An arginine on a beta strand, close to a tyrosine and a proline-containing loop, marked this site on a bacterial DUF1579 domain-containing protein. The binder was a 117-residue nanobody, numbered sequentially along its chain. All structures were predicted, and each effect came from comparing modelled interfaces, with nothing measured.

Target sequence: MRLLLSTAPGEDRKDAMQLYGQLAGKWQTTITYYPINGPERTAIGEWEFGYALEGRAVIDVWQIPTRATALDTGISVECGLCVRVYDPVLDLWKFTFHGPLYRTTINMLAYPIGNEIVQERLEGRDIVRWIFSDITWNDFNWRAIRSKDGGRSWRTEQVLQAKRSEN

Starting nanobody: QVQLQESGGGLVQPGGSLRLSCAASGSGVIGIQMGWYRQAPGKQRELVAAIDFLGDTDYADSVKGRFTISRDNAKNTVYLQMNSLKPEDTAVYYCTAFFGFFGDDYWGQGTQVTVSS

Predicted structure:
Amino acid sequence: MRLLLSTAPGEDRKDAMQLYGQLAGKWQTTITYYPINGPERTAIGEWEFGYALEGRAVIDVWQIPTRATALDTGISVECGLCVRVYDPVLDLWKFTFHGPLYRTTINMLAYPIGNEIVQERLEGRDIVRWIFSDITWNDFNWRAIRSKDGGRSWRTEQVLQAKRSEN
Amino acid sequence: QVQLQESGGGLVQPGGSLRLSCAASGSGVIGIQMGWYRQAPGKQRELVAAIDFLGDTDYADSVKGRFTISRDNAKNTVYLQMNSLKPEDTAVYYCTAFFGFFGDDYWGQGTQVTVSS
């Protein structure tokens, strides 16, 4: 298991790894969905970030509900696995999401803008962004936004508030 | 493609009961929330009842104590037991389901409930 998981950023990627490394650990999340054809909804889940590949990758898992609630009820409604790897030639991050319950794979490019982490892909003519913001030791925000007009205007599809649950 | 199939609507006398069912197919996952809206002629669509995957419910004030929402997660199906029906409950009833992070709301075609006075 040491090859799969590691406790620190790799020496040959030390500076780049700080971008996502600030998220390392466990988080309780509150996510709010803004569907086009219905009312907003809120759910509570769990998100965990760690290192893999001798500290050359950031990996995360998330799910709804929390692990404690899932154990109590035997129910899981969302889960996902992400792998994030820095490309030193392009000076950006490559992000792959796997959503096994929805049988979904999503690839994005990621980069910092100011204090935010922007993860972006094109989806047909749409621009989709998943953005980490307001990152502190104990808290961060996240939002999913979409533009249908080349970035001139953006619809918020989801927001998420995270609170660190372990150090 | 996710589809919602309602059943159980019809004509009923005031004071009577109906049970609506709605099965979701094609999603591969259970809905985070499922529910019922209704629309009477000339009126806006309004929430009747909703139930999440943990069993927590929400009801319109006008139906509290008379209607009961329930779900069967194994069948990905939501039910609405409607008791003590009134003419004011006459409407088209629409099933809805919401399927997590990458989903949007799905809507059934609707089923007519008529409470004749």

The first mutant changed the binder's Ile32 to Leu, Phe53 to Leu, Phe101 to Met and Phe102 to Asp, and ranked far lower than the start. It could not be placed reliably on the target. Phe101 and Phe102 in CDR3 had both lain against the target's Trp130, so losing aromatic surface and adding a charge there may have hurt, although no change was tested alone.

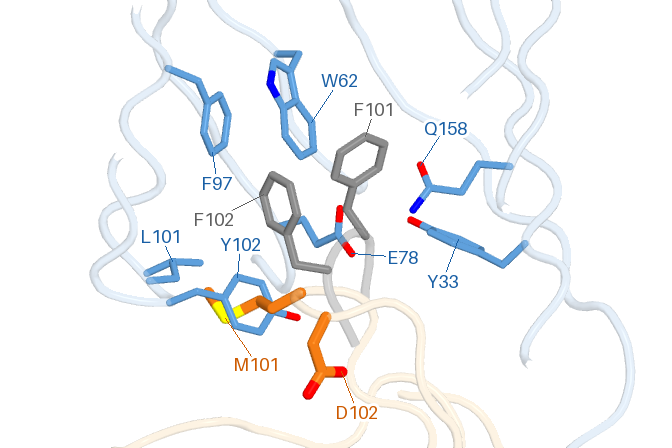
Phe101 to Met and Phe102 to Asp, overlaid on the earlier pose near target Trp62, Phe97 and Tyr102, with old side chains gray, new ones orange and target residues blue. In every panel, a dashed line is a polar contact in that particular model; the text follows the consensus of the predictions, so the two can differ.

Leu54 to Gly, Phe102 to Thr and Asp105 to Ser together were predicted to bind far worse. No dependable pose emerged. The changes removed side chains that had met the target's helical Thr69 and Thr73, covered its Phe97 and Ile106, and formed a salt bridge with its Arg41.

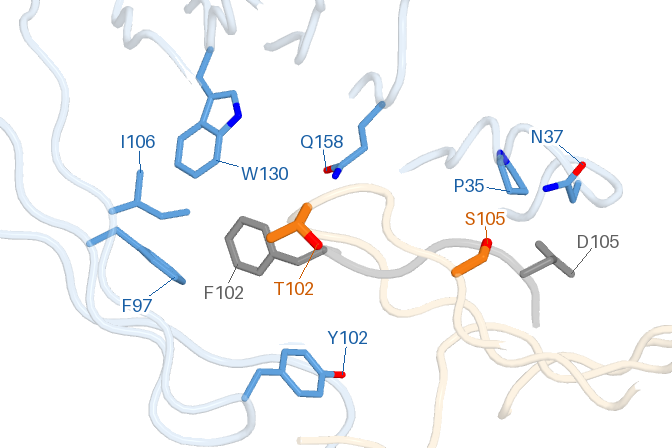
Phe102 to Thr and Asp105 to Ser, with target Pro35, Asn37, Phe97 and Trp130.

Val29 to Ala, Gln33 to Glu and Gly100 to Ala were expected to enhance affinity, and this mutant became the current lead. In CDR1, Ala29 kept the contacts with target Leu101 and Tyr102, while Glu33 turned a hydrogen bond to target Arg41 into a salt bridge. Ala100 touched target Glu78, where glycine had offered a backbone hydrogen bond to target Tyr102. The charge pairing was a plausible, but not isolated, source of the gain.

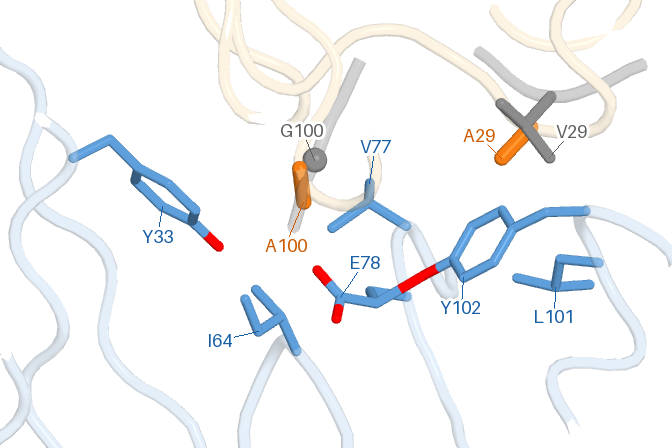
Gly100 to Ala and Val29 to Ala, with target Glu78, Leu101 and Tyr102.

Ile30 to Thr with Ala100 to Arg scored far below the current lead. Its binding mode was unresolved. Ile30 had rested on target Val77 and Ala100 on target Glu78. Arginine might have paired with that acid, but was perhaps too bulky for the space.

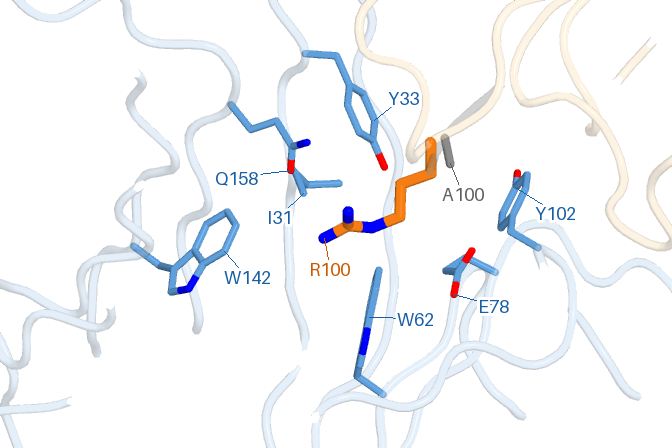
Ala100 to Arg, with target Tyr33, Trp62, Glu78 and Tyr102.

A mutant combining Ile30 to Thr, Phe101 to Met and Gly103 to Leu was predicted to destabilize the complex. Thr30 kept target Val77 and added hydrogen bonds to target Ser76, casting more suspicion on Arg100 in the previous mutant. Met101 retained target Phe97 and Tyr102 but lost Thr104 and Ile106. Leu103 reached target Tyr33, Glu157 and Gln158, while the binder's Asp104 lost its contact with target Pro35 and its bond to the Asn37 backbone. The losses apparently outweighed the additions.

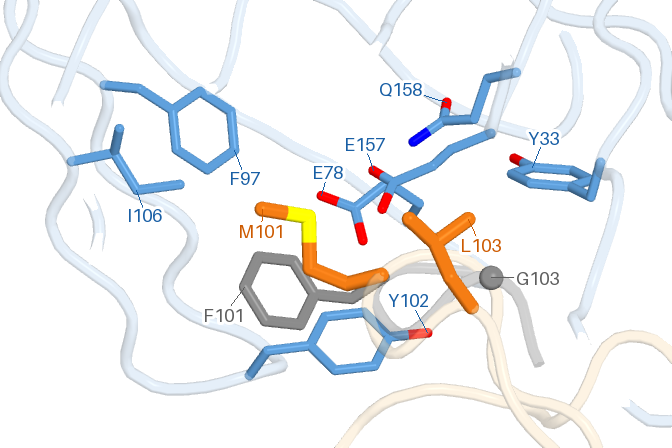
Phe101 to Met and Gly103 to Leu, with target Phe97, Tyr102, Glu157 and Gln158.

Ala29 to Ser, Ile30 to Met, Ile32 to Asp and Asp104 to Asn were expected to reduce affinity sharply. The pose was too uncertain to read. Asp32 put a charge where isoleucine had met target Tyr33 and Val77, and Asn104 altered a residue hydrogen-bonded to target Ile36 and Asn37. Either could have contributed.

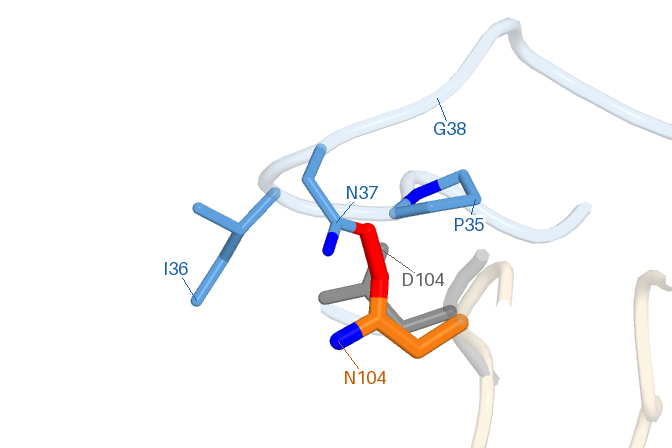
Asp104 to Asn, with target Pro35, Ile36, Asn37 and Gly38.

With Ile32 to Thr, Phe98 to Leu, Gly103 to Leu and Asp105 to Leu, the nanobody ranked much lower. It found no settled position. Phe98 in CDR3 had lain against target Tyr33, Pro35 and Arg41, and leucine offered neither its flat ring nor, at 105, a charge to pair with that arginine.

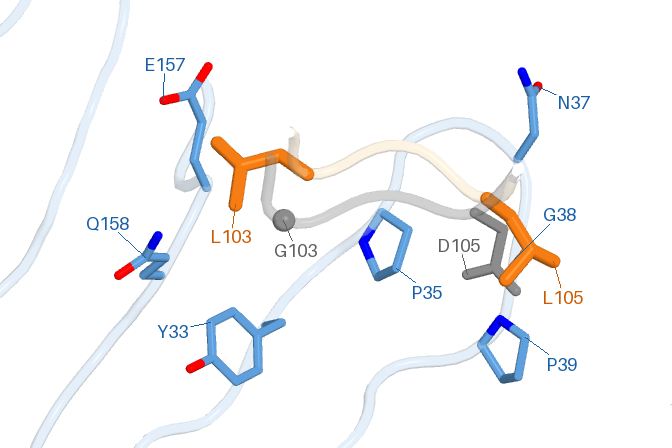
Gly103 to Leu and Asp105 to Leu, with target Tyr33, Pro35 and Asn37.

Ile32 to Pro plus Phe98 to Trp was predicted to destabilize the complex severely. No trustworthy contacts could be assigned. Both original residues had touched target Tyr33; proline may have distorted CDR1, or tryptophan may have crowded that shared surface.

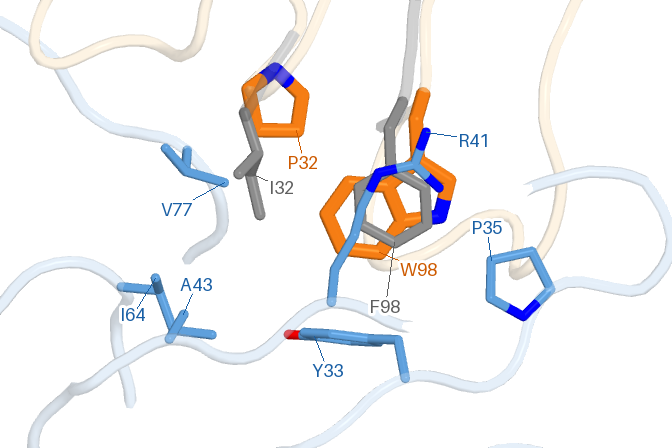
Phe98 to Trp and Ile32 to Pro, with target Tyr33, Pro35, Arg41 and Val77.

Ile32 to Leu with Phe101 to Arg was predicted to bind better, and both changes were carried forward. Leu32 kept target Val77 but lost Tyr33. Like methionine earlier, Arg101 kept target Phe97 and Tyr102 and gave up Thr104 and Ile106, but it also formed a salt bridge with target Glu78. A long side chain with a positive tip seemed to suit this acid among aromatic rings.

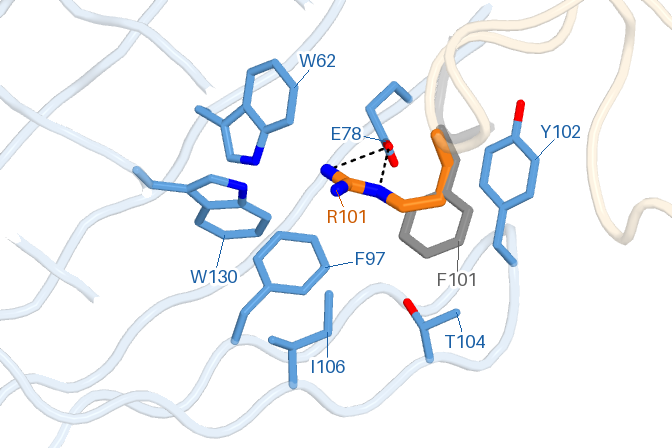
Phe101 to Arg, with target Glu78, Phe97 and Tyr102.

Leu32 to Glu and Phe98 to Arg scored well below the current lead, a large drop. The placement was unreliable. Glutamate replaced a hydrophobic contact with target Val77, and Arg98 would have brought like charge close to target Arg41, both plausible penalties.

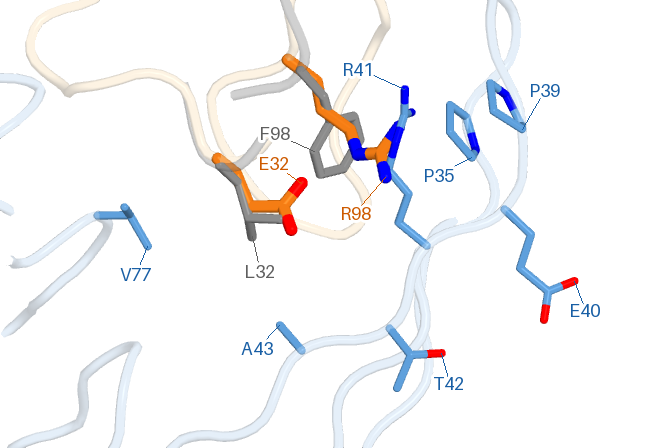
Phe98 to Arg and Leu32 to Glu, overlaid on the earlier pose near target Pro35, Arg41 and Val77.

Gly28 to Thr with Asp58 to Lys was predicted to stabilize the complex, giving a new lead. Glycine had only grazed target Leu101, whereas Thr28 hydrogen-bonded to its backbone. Position 58 in CDR2 had no persistent contact in either form, so threonine was the likelier contributor. The binder's Leu32 meanwhile loosened from target Val77.

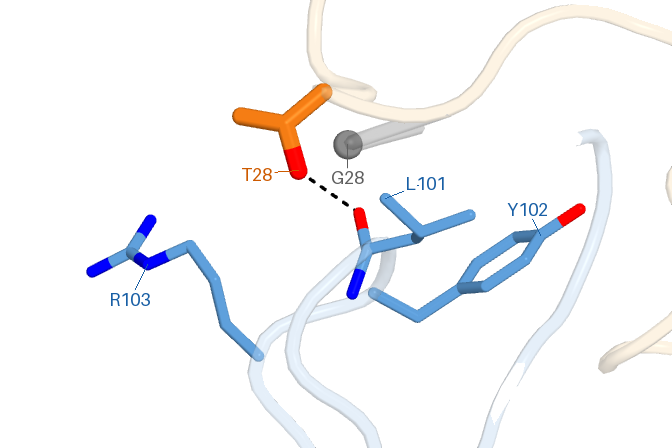
Gly28 to Thr, with target Leu101, Tyr102 and Arg103.

Asp56 to Ser and Gly103 to Asp ranked about level with the current lead and were not kept. Position 56 stayed clear of the target. Asp103 lay against target Ile36 and made a backbone-to-backbone hydrogen bond with it, but neighboring Asp104 lost its own bond to that backbone and its contact with target Pro35. This looked like an even exchange.

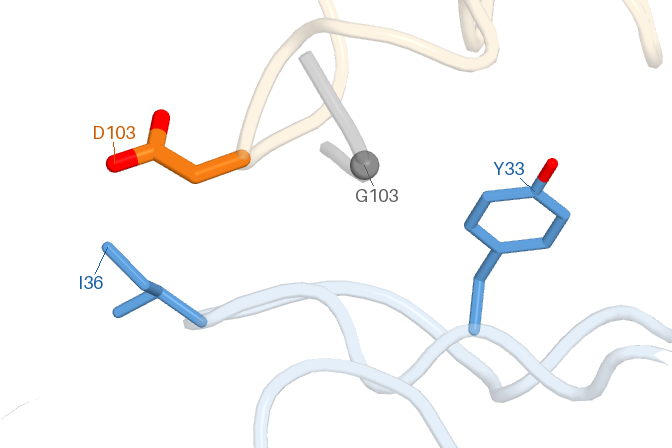
Gly103 to Asp, with target Tyr33 and Ile36.

Gly103 to Lys with Asp105 to Gln was expected to reduce affinity greatly. Lys103 gained a salt bridge with target Glu157 and a hydrogen bond to target Gln158, but Gln105 kept only a hydrogen bond to target Arg41 in place of the salt bridge. In CDR1, Thr28 and Ala29 lost target Leu101, and Ile30 lost target Val77. The new charge pair apparently could not offset these losses.

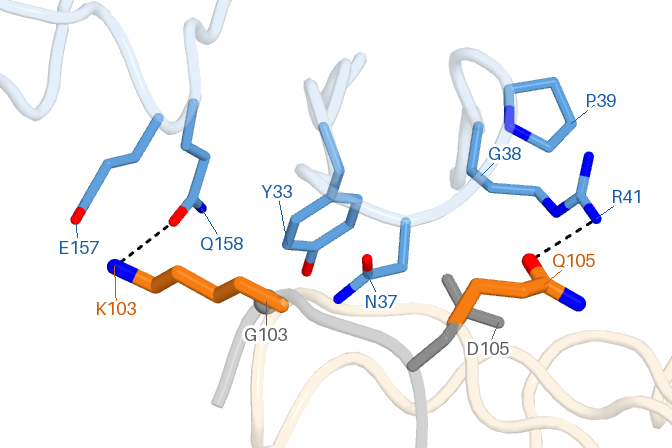
Asp105 to Gln and Gly103 to Lys, with target Arg41, Glu157 and Gln158.

Leu32 to Phe, Asp56 to Ser, Phe102 to Ala and Gly103 to Asp together ranked higher, and all entered the current lead. Where leucine had made only glancing contact, Phe32 spread across target Tyr33, Arg41, Ala43 and Val77. Phe102 had by then touched only target Tyr102, and Ala102 made no lasting contact. Asp103 again bonded to target Ile36. Since the changes at 56 and 103 had been neutral as a pair, the gain probably came from 32 or 102, with the better-filled surface pointing to Phe32.

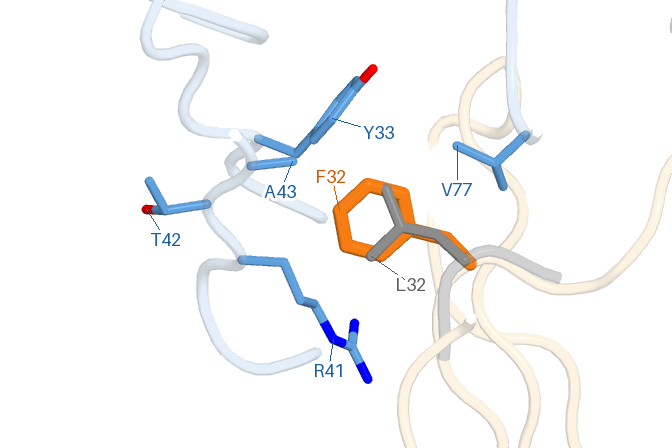
Leu32 to Phe, with target Tyr33, Arg41, Ala43 and Val77.

Ser27 to Lys, Phe32 to Glu, Phe53 to Met and Asp104 to Gly were predicted to bind much worse. The complex had no well-defined arrangement. Ser27 had been peripheral, but the other changes removed both rings lying on target Ala43 and Val77, along with a side chain anchored at target Asn37.

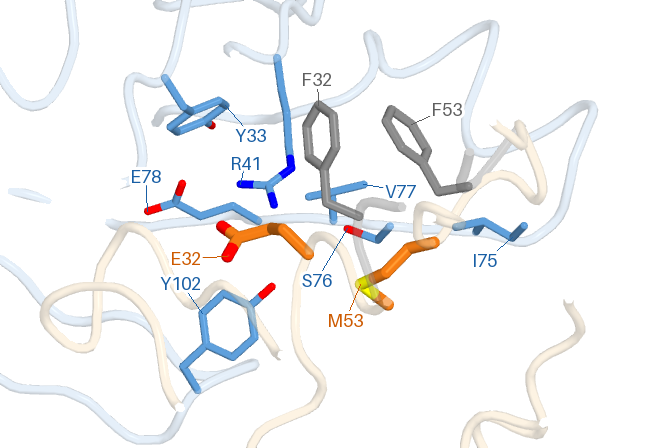
Phe32 to Glu and Phe53 to Met, with target Tyr33, Arg41 and Val77.

Phe53 to Asp with Ala100 to Gly scored far below the current lead. Asp53 in CDR2 kept target Val77 but lost Ala43, Ile64 and Pro65, a nonpolar patch poorly suited to a carboxylate. Gly100 preserved the backbone hydrogen bond to target Tyr102 but no longer nestled against it or target Tyr33 and Glu78. The binder's Phe32 also lost target Tyr33. The two changes could not be separated.

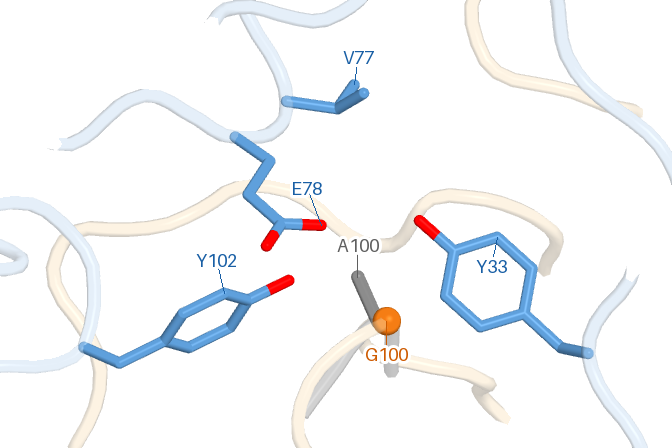
Ala100 to Gly, with target Tyr33, Glu78 and Tyr102.

The best design overall was the mutant that introduced Phe32 and Ala102. It ranked far higher than the start, with a confidently predicted interface.

Final nanobody: QVQLQESGGGLVQPGGSLRLSCAASGSTAIGFEMGWYRQAPGKQRELVAAIDFLGSTKYADSVKGRFTISRDNAKNTVYLQMNSLKPEDTAVYYCTAFFARADDDYWGQGTQVTVSS

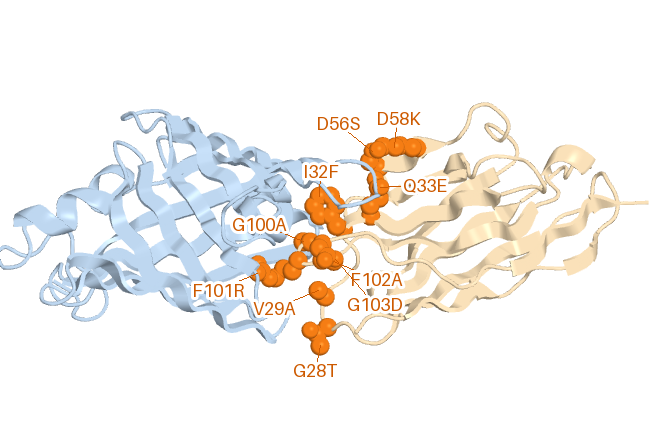
The final complex, target pale blue and binder pale orange, with side chains that differ from the start as orange spheres.

The predictions favored aromatic rings at binder positions 32, 53 and 98, covering target Tyr33, Pro35, Ala43, Ile64, Pro65 and Val77. They favored matched charges beside that surface: Glu33 and Asp105 for target Arg41, and Arg101 for target Glu78. Small residues suited the target's Leu101 and Tyr102 loop, with a hydrogen-bonding Thr28 and alanines at 29 and 100, while Asp103 and Asp104 held the target loop from Ile36 to Gly38. A ring at binder position 102 was dispensable in the final setting.

The modelled results argued against charge at 32, 53 or 98, proline at 32, a bulky residue at 100, leucine or lysine at 103, and loss of the acid at 104 or 105. All of these appeared alongside other changes, so each remained an inference.